# Nanobody replacements against a Hyphomonas GDSL family lipase

The target is a GDSL family lipase from Hyphomonas: MVFLGDSLTAGFGLAAEEALPEQVANVLKAEGIEARVVNAGVSGDTTANGLARFDWSVTAANADMVVIALGANDYLMGITPELAKQNLSAIIQKAKDNNIDCILVDLQPRSAMEEGGRDAAFASIYPDLAAQFGLIYYPSLMNGVENQPDLLQSDGLHPTSQGVRVMAENLAHFLEPVIERYE

The starting nanobody, numbered sequentially rather than by an antibody scheme: QVQLVESGGGLVQAGGSLRLSCAASGATISSLTVTWFRQAPGKEREFVAAVMNFVGTTTYLPSVKGRFTISRDNAKNTVYLQMSSLKPEDTAVYYCGGAKITGFWLRGLKWYWGQGTQVTVSS

Predicted starting complex, target first:
């Protein structure tokens, strides 16, 4: 499976083996599940960046499955929810056109207080696309890391190696029944 | 307090160039994700280009890619938008916005806004 993502996927500030896709593979292996992972994370990437490199990063890697974890940088940059949703929709459509199954990962890119307008529209992107395309949907990438300052680097944004292990444990357990569909 | 001040707008002929400036005070420009937006009369505000605080990655609206370049000068505490090959549809008020992470993850994002600068492209 290919992880198409940003710095949270790439493992910014961490050794290569400490990155999220690599740690997910380690958790699955400890459960007796062998899964080939490809880390296609690029620090700073938006949904537009992910779309532009889909063929090289995903299709060329002979992916059976793509884990899409993009949109946090769109939110940080003030990109409209409509444009971010449009780009994610195009990524999903490219995966479908290539017979690649999608897992959509919700990064929850919104303020701590739910507000109308932009924040509500950003929050709705992921469940809306999951429903529209019938996708496997992971509701919170940062699950277990929220409100845990010791699990974040000094920038308050990127997880430590321990933070990534928490994220990977949660994501791997979610993926176990999904991977079993592929044998 | 963080303040952003735009400058460099004006009237220009189609095919011409302008350089917009977004000068920051009260914060180091590199601590902000700085985004240029534009709003034409009767239209919603539109993303144009951004430079990230963290990595410095740049992203552009597809219709301006290759014509506009966003850049950051840390010594002058300023972000620029170099606009070339301007078209009448680029006519708008251009706004500089800065986003700063002030809490956990994306949940503590604070926006700071400039006043806007008018760009008018005549045919």
């Amino acid at each position: 499976m290919v992880f198409l993502g940003d710095s949270l996927t790439a493992g910014f500030g961490l050794a290569a083996e400490e990155a999220l896709p690599e740690q997910v593979a380690n958790v699955l292996k400890a459960e007796g599940i062998e899964a080939r992972v490809v880390n296609a994370g690029v620090s700073g990437d938006t949904t537009a960046n992910g779309l532009a490199r889909f063929d090289w990063s995903v299709t060329a890697a002979n992916a059976d499955m793509v884990v899409i974890a993009l949109g946090a940088n769109d939110y940080l940059m003030g990109i409209t929810p409509e444009l971010a949703k449009q780009n994610l929709s195009a990524i999903i459509q490219k995966a479908k056109d290539n017979n690649i199954d999608c897992i959509l990962v919700d990064l929850q890119p919104r303020s701590a207080m739910e507000e109308g307008g932009r924040d509500a529209a950003f929050a709705s992107i992921y469940p809306d696309l999951a429903a529209q395309f019938g996708l496997i949907y992971y509701p919170s990438l940062m699950n277990g890391v929220e409100n845990q300052p010791d699990l974040l680097q000094s920038d308050g944004l990127h997880p430590t190696s321990q933070g990534v292990r928490v994220m990977a444990e949660n994501l791997a357990h979610f993926l176990e029944p999904v991977i079993e569909r592929y044998e | 307090q963080v303040q952003l001040v735009e400058s460099g707008g004006g009237l220009v002929q189609a095919g011409g160039s302008l350089r917009l400036s977004c000068a920051a005070s009260g914060a180091t420009i590199s601590s902000l994700t700085v985004t240029w937006f534009r709003q034409a009369p009767g239209k919603e505000r539109e993303f144009v280009a951004a430079v990230m605080n963290f990595v410095g990655t740049t992203t552009y609206l597809p219709s301006v890619k290759g014509r506009f370049t966003i850049s950051r000068d840390n010594a002058k505490n300023t972000v620029y938008l170099q606009m070339s090959s301007l078209k009448p549809e680029d006519t708008a008020v251009y706004y500089c916005g800065g986003a700063k992470i002030t809490g956990f993850w994306l949940r503590g994002l604070k926006w700071y806004w400039g006043q806007g600068t008018q760009v008018t492209v005549s045919s």

Every structure and binding effect described here is computed, not measured.

## CDR2 and CDR3 around target L76 and M77

Here is the call for T59L with F104R: predicted binding is far down, so the starting design remains the parent. Binder T59 rests on target M77, and binder F104 on target V145, E146 and L152. The variant has no reliable pose, and neither replacement can be singled out.

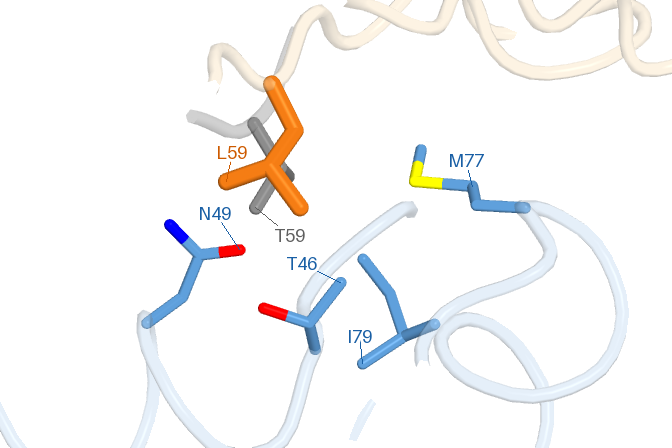
T59L near target T46, M77 and I79, with the old side chain gray, the new one orange and target residues blue. Dashes in these pictures mark polar contacts in a single prediction; a bond that most other predictions lack is treated as absent in the text.

When A50N is modeled, the complex is strongly destabilized. The binder's small alanine touches target M77, while asparagine yields no dependable pose. A larger, polar group probably fits poorly against that methionine.

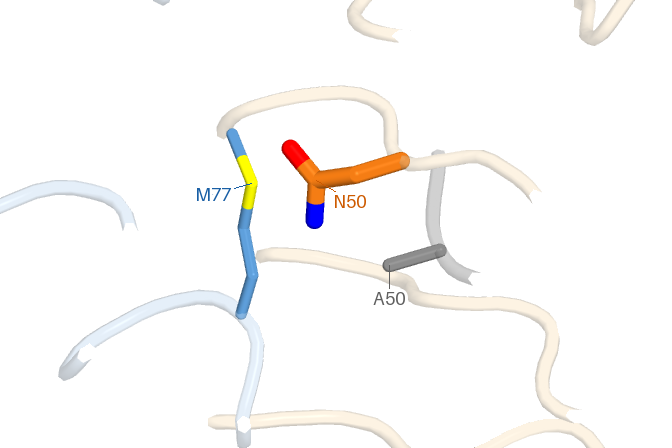
A50N beside target M77.

Relative to the parent, M52L is predicted to bind better. Methionine reaches only target M77, whereas leucine also meets G44, N73 and L76, so its branched shape seems to fit more snugly. Elsewhere, binder W105 gains a backbone hydrogen bond with target G156. This design becomes the parent.

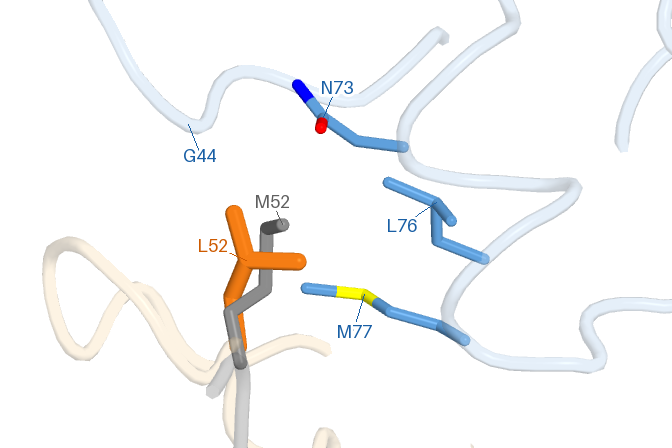
M52L among target G44, N73, L76 and M77.

Following A50I and L106M, the nanobody is predicted to bind far more weakly. In the parent, A50 touches target M77 and L106 nestles among target A72, Y75, L76 and P109. The variant cannot be placed confidently, so crowding at position 50 is only a guess.

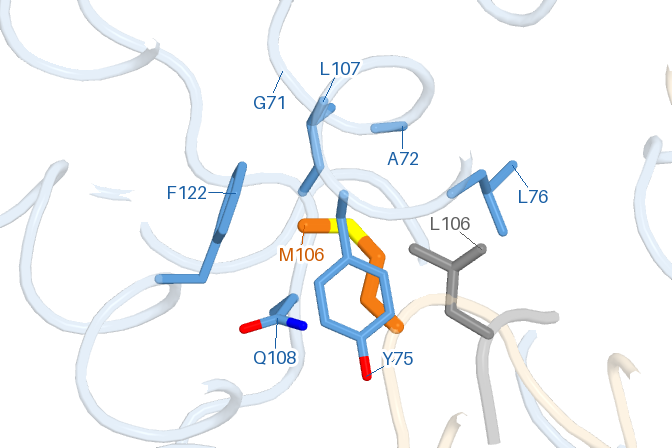
L106M near target A72, Y75 and L76.

With I101L and W111P in place, the expected grip is much looser, and no trustworthy pose emerges. Binder I101 normally lies against target L76 and L157, and W111 covers target M77 and G78. Proline removes a broad ring and constrains the backbone, which could disturb CDR3.

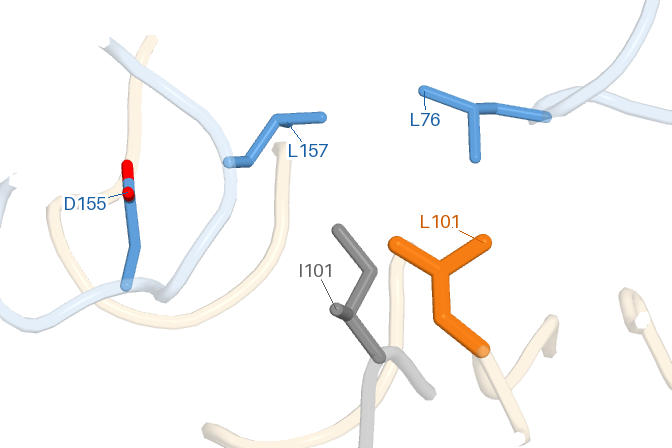
I101L near target L76, D155 and L157.

## The CDR3 edge near target M113

For K110L, the call is that predicted binding is about flat, so the parent stays. Neither lysine nor leucine holds a steady target contact, which may explain the indifference.

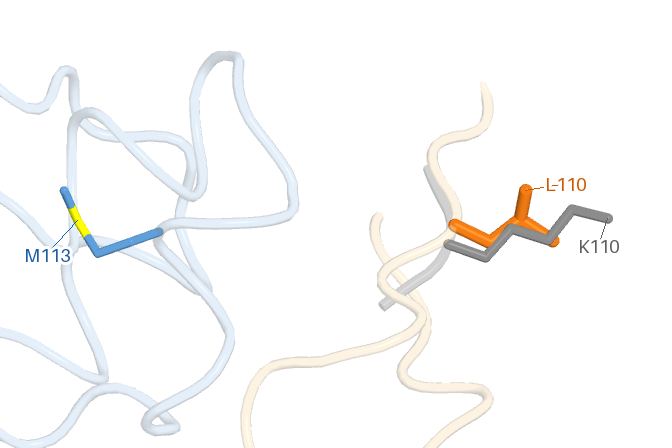
K110L near target M113.

When K110E is modeled, the complex is essentially unaffected, and lysine stays. Glutamate also finds no lasting partner. Some contacts shift elsewhere, but charge at this position appears to matter little.

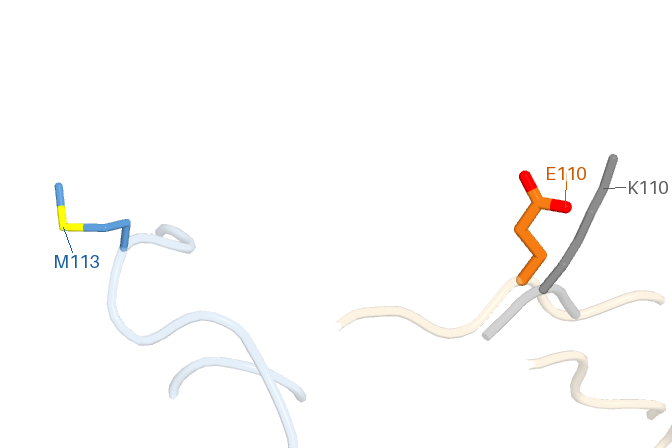
K110E near target M113.

## CDR3 between target Y75 and L157

Compared with the parent, L52Y with L106V is expected to bind far worse. The tyrosine hydrogen bonds to target N73 but gives up G44 and L76. Valine loses leucine's contacts with target A72, Y75, L76 and P109, making only a backbone hydrogen bond to Q108. The pose shifts, suggesting that a new hydrogen bond cannot make up for a poorer fit.

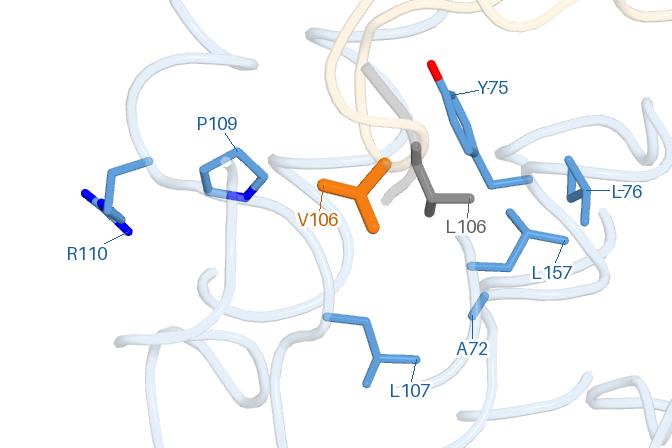
L106V near target A72, Y75, L76 and P109.

After I101K and L109F, computed binding is much weaker. Lysine keeps target L157 but loses L76, while phenylalanine meets target Y75 and L76 as leucine does. Binder F54 also leaves target S7, F12 and H158. A charge between leucines or the bulkier ring could be responsible.

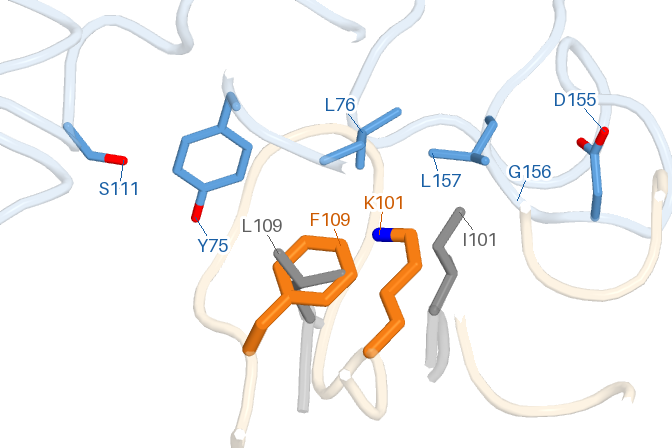
I101K and L109F near target Y75, L76 and L157.

Once R107Y is introduced, the nanobody is expected to bind about as before, so arginine stays. The salt bridge to target E146 becomes a hydrogen bond, and the ring lies against target P109, R110 and E146. The trade seems even.

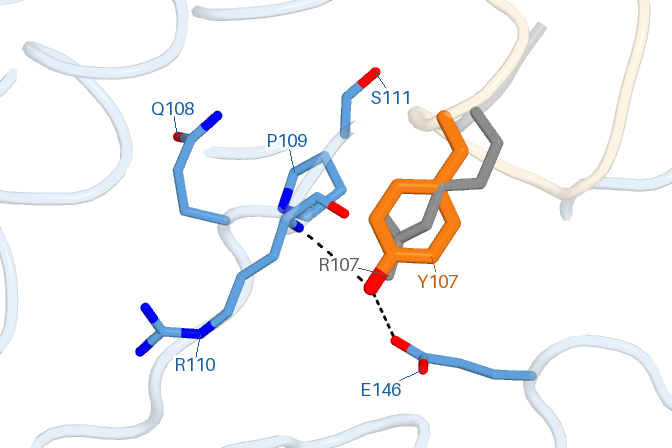
R107Y near target P109, R110 and E146.

The prediction for I101L with G103Q is roughly flat, and neither is kept. Leucine retains target L76 but loses L157. Glycine grazes target G156, glutamine has no steady contact, and binder W105 loses its backbone bond to G156. Since I101L is tolerated here, W111P is the likelier cause of the earlier collapse.

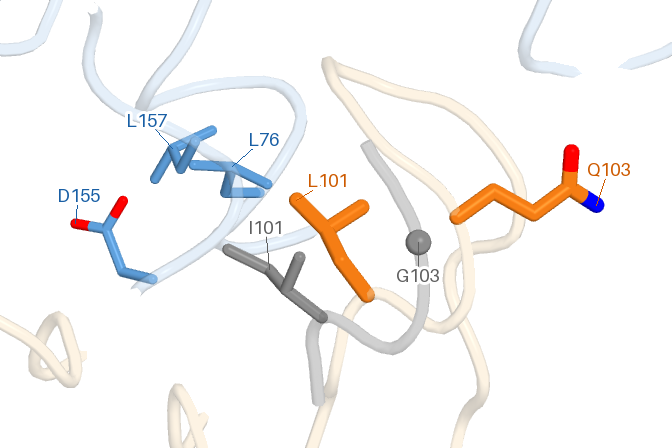
I101L and G103Q near target L76, D155 and L157.

## CDR2 near target S7 and G44

When F54Y and F104Y are modeled together, the complex is stabilized, and both enter the parent. Binder Y54 keeps the ring contacts with target S7, F12, L157 and H158 and adds hydrogen bonds to S7 and N73. Binder Y104 touches target P149 and L152 just as phenylalanine does. The added bonds are a plausible explanation, though neither replacement is tested alone.

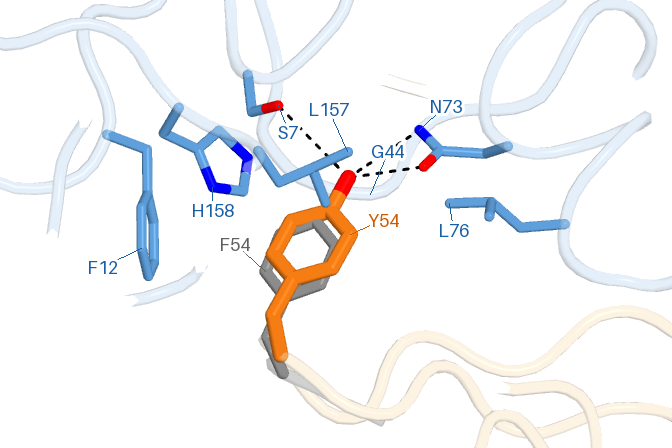
F54Y among target S7, F12, N73 and H158.

Against this parent, A50V with V55L is predicted to bind far worse. Binder V50 still touches target M77, and L55 adds target F12 to valine's contact with S43. However, binder L52 loses target N73 and binder Y54 loses its packing against target S7. Extra bulk at either position may displace these neighbors.

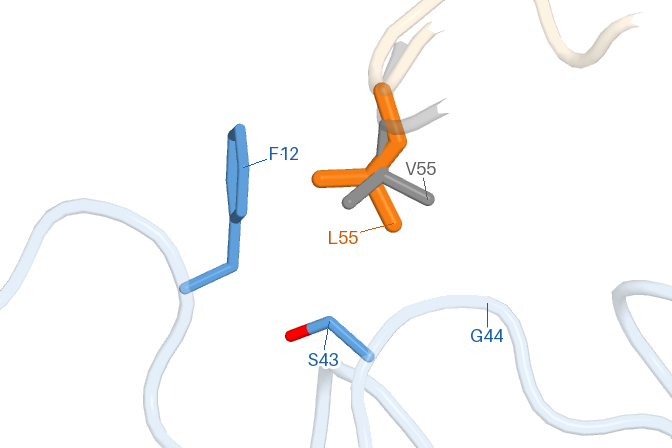
V55L near target F12, S43 and G44.

Following L52M and T59V, predicted binding is far weaker. The restored methionine loses target G44, while position 59 trades target I79 for T46 and M77. Binder Y54 separates from target S7 and F12, forfeiting its hydrogen bond to the serine. This agrees with the earlier preference for L52, although T59V may contribute.

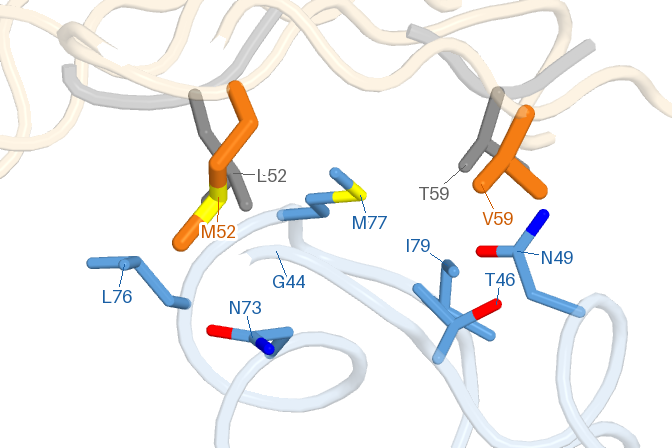
L52M and T59V near target G44, T46, N73 and M77.

## CDR3 along the target loop from L107 to E114

With T102I in place, the nanobody is expected to bind more tightly, and this design becomes the parent. Threonine has no steady partner, whereas isoleucine reaches target M113, a natural match for a hydrophobic side chain. The backbones of binder R107 and W111 also gain hydrogen bonds to target S111 and E114, respectively, suggesting that the loops settle together.

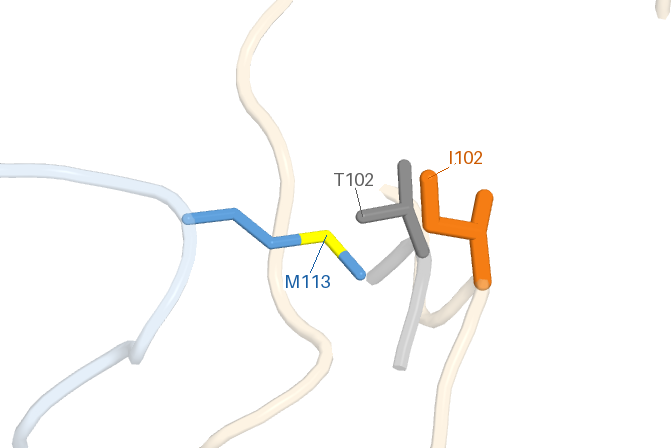
T102I beside target M113.

The call for Y104W with L106Y is that predicted binding falls sharply. Tryptophan leaves target P149 and L152 for E146. Binder Y106 abandons the pocket around target Y75 for L8, L107 and Q108, and binder I102 loses target M113. One or both larger rings may force CDR3 out of position.

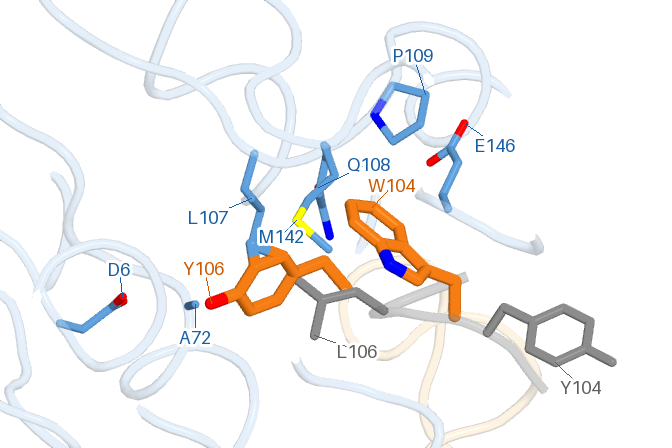
L106Y and Y104W near target L107, Q108 and E146.

When L106M is modeled alone, the complex is destabilized. Methionine keeps leucine's partners and adds target L157, but binder I102 loses target M113 and binder I101 loses target G156. Leucine's shape seems to matter beyond its hydrophobicity. The steeper drop alongside A50I hints that isoleucine also hurts, though the parents differ.

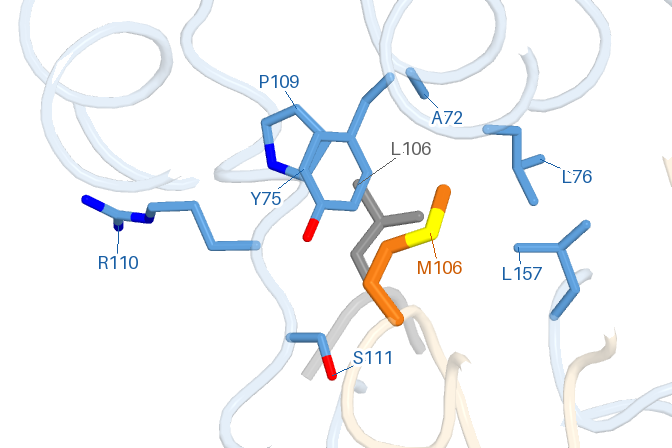
L106M among target A72, Y75, L76, P109 and L157.

Relative to the parent, R107N is predicted to bind worse. Asparagine keeps the backbone bond with target A112 but loses the one to S111, and binder W111 lets go of target E114. Because arginine's bonds here use its backbone, the contacts do not readily explain why the side chain matters.

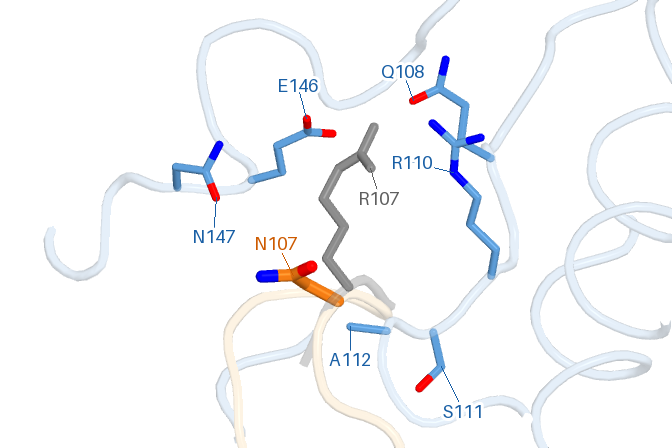
R107N near target S111, A112 and E146.

## The whole interface

The best design carries M52L, F54Y, T102I and F104Y, and is predicted to bind far better than the start, with a confidently modeled interface.

Its sequence is: QVQLVESGGGLVQAGGSLRLSCAASGATISSLTVTWFRQAPGKEREFVAAVLNYVGTTTYLPSVKGRFTISRDNAKNTVYLQMSSLKPEDTAVYYCGGAKIIGYWLRGLKWYWGQGTQVTVSS

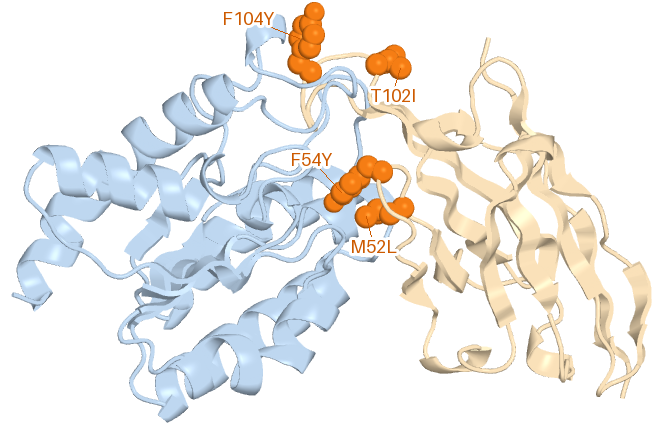
The final complex, with the target pale blue, the binder pale orange and the side chains that differ from the start as orange spheres.

The predictions favor a closely fitted hydrophobic center around target Y75, L76 and M77, with alanine at binder position 50 and leucines at 52 and 106. They also favor isoleucine at 102 against target M113 and, tested only as a pair, tyrosines at 54 and 104, the first hydrogen bonding to target S7 and N73. Binder W105, never varied, lies against target L8, M142 and L157, while binder W111 spans target M77, G78 and E114.

There is some predicted freedom at binder position 110, and 107 accepts tyrosine, although both results precede T102I and its contacts with the neighboring target loop. The models disfavor enlarging A50, exchanging L106 or shortening R107 to asparagine. On evidence from paired replacements, they also argue against tyrosine at 52, lysine at 101 and proline at 111. Above all, they favor side chains that add contacts while leaving their neighbors seated.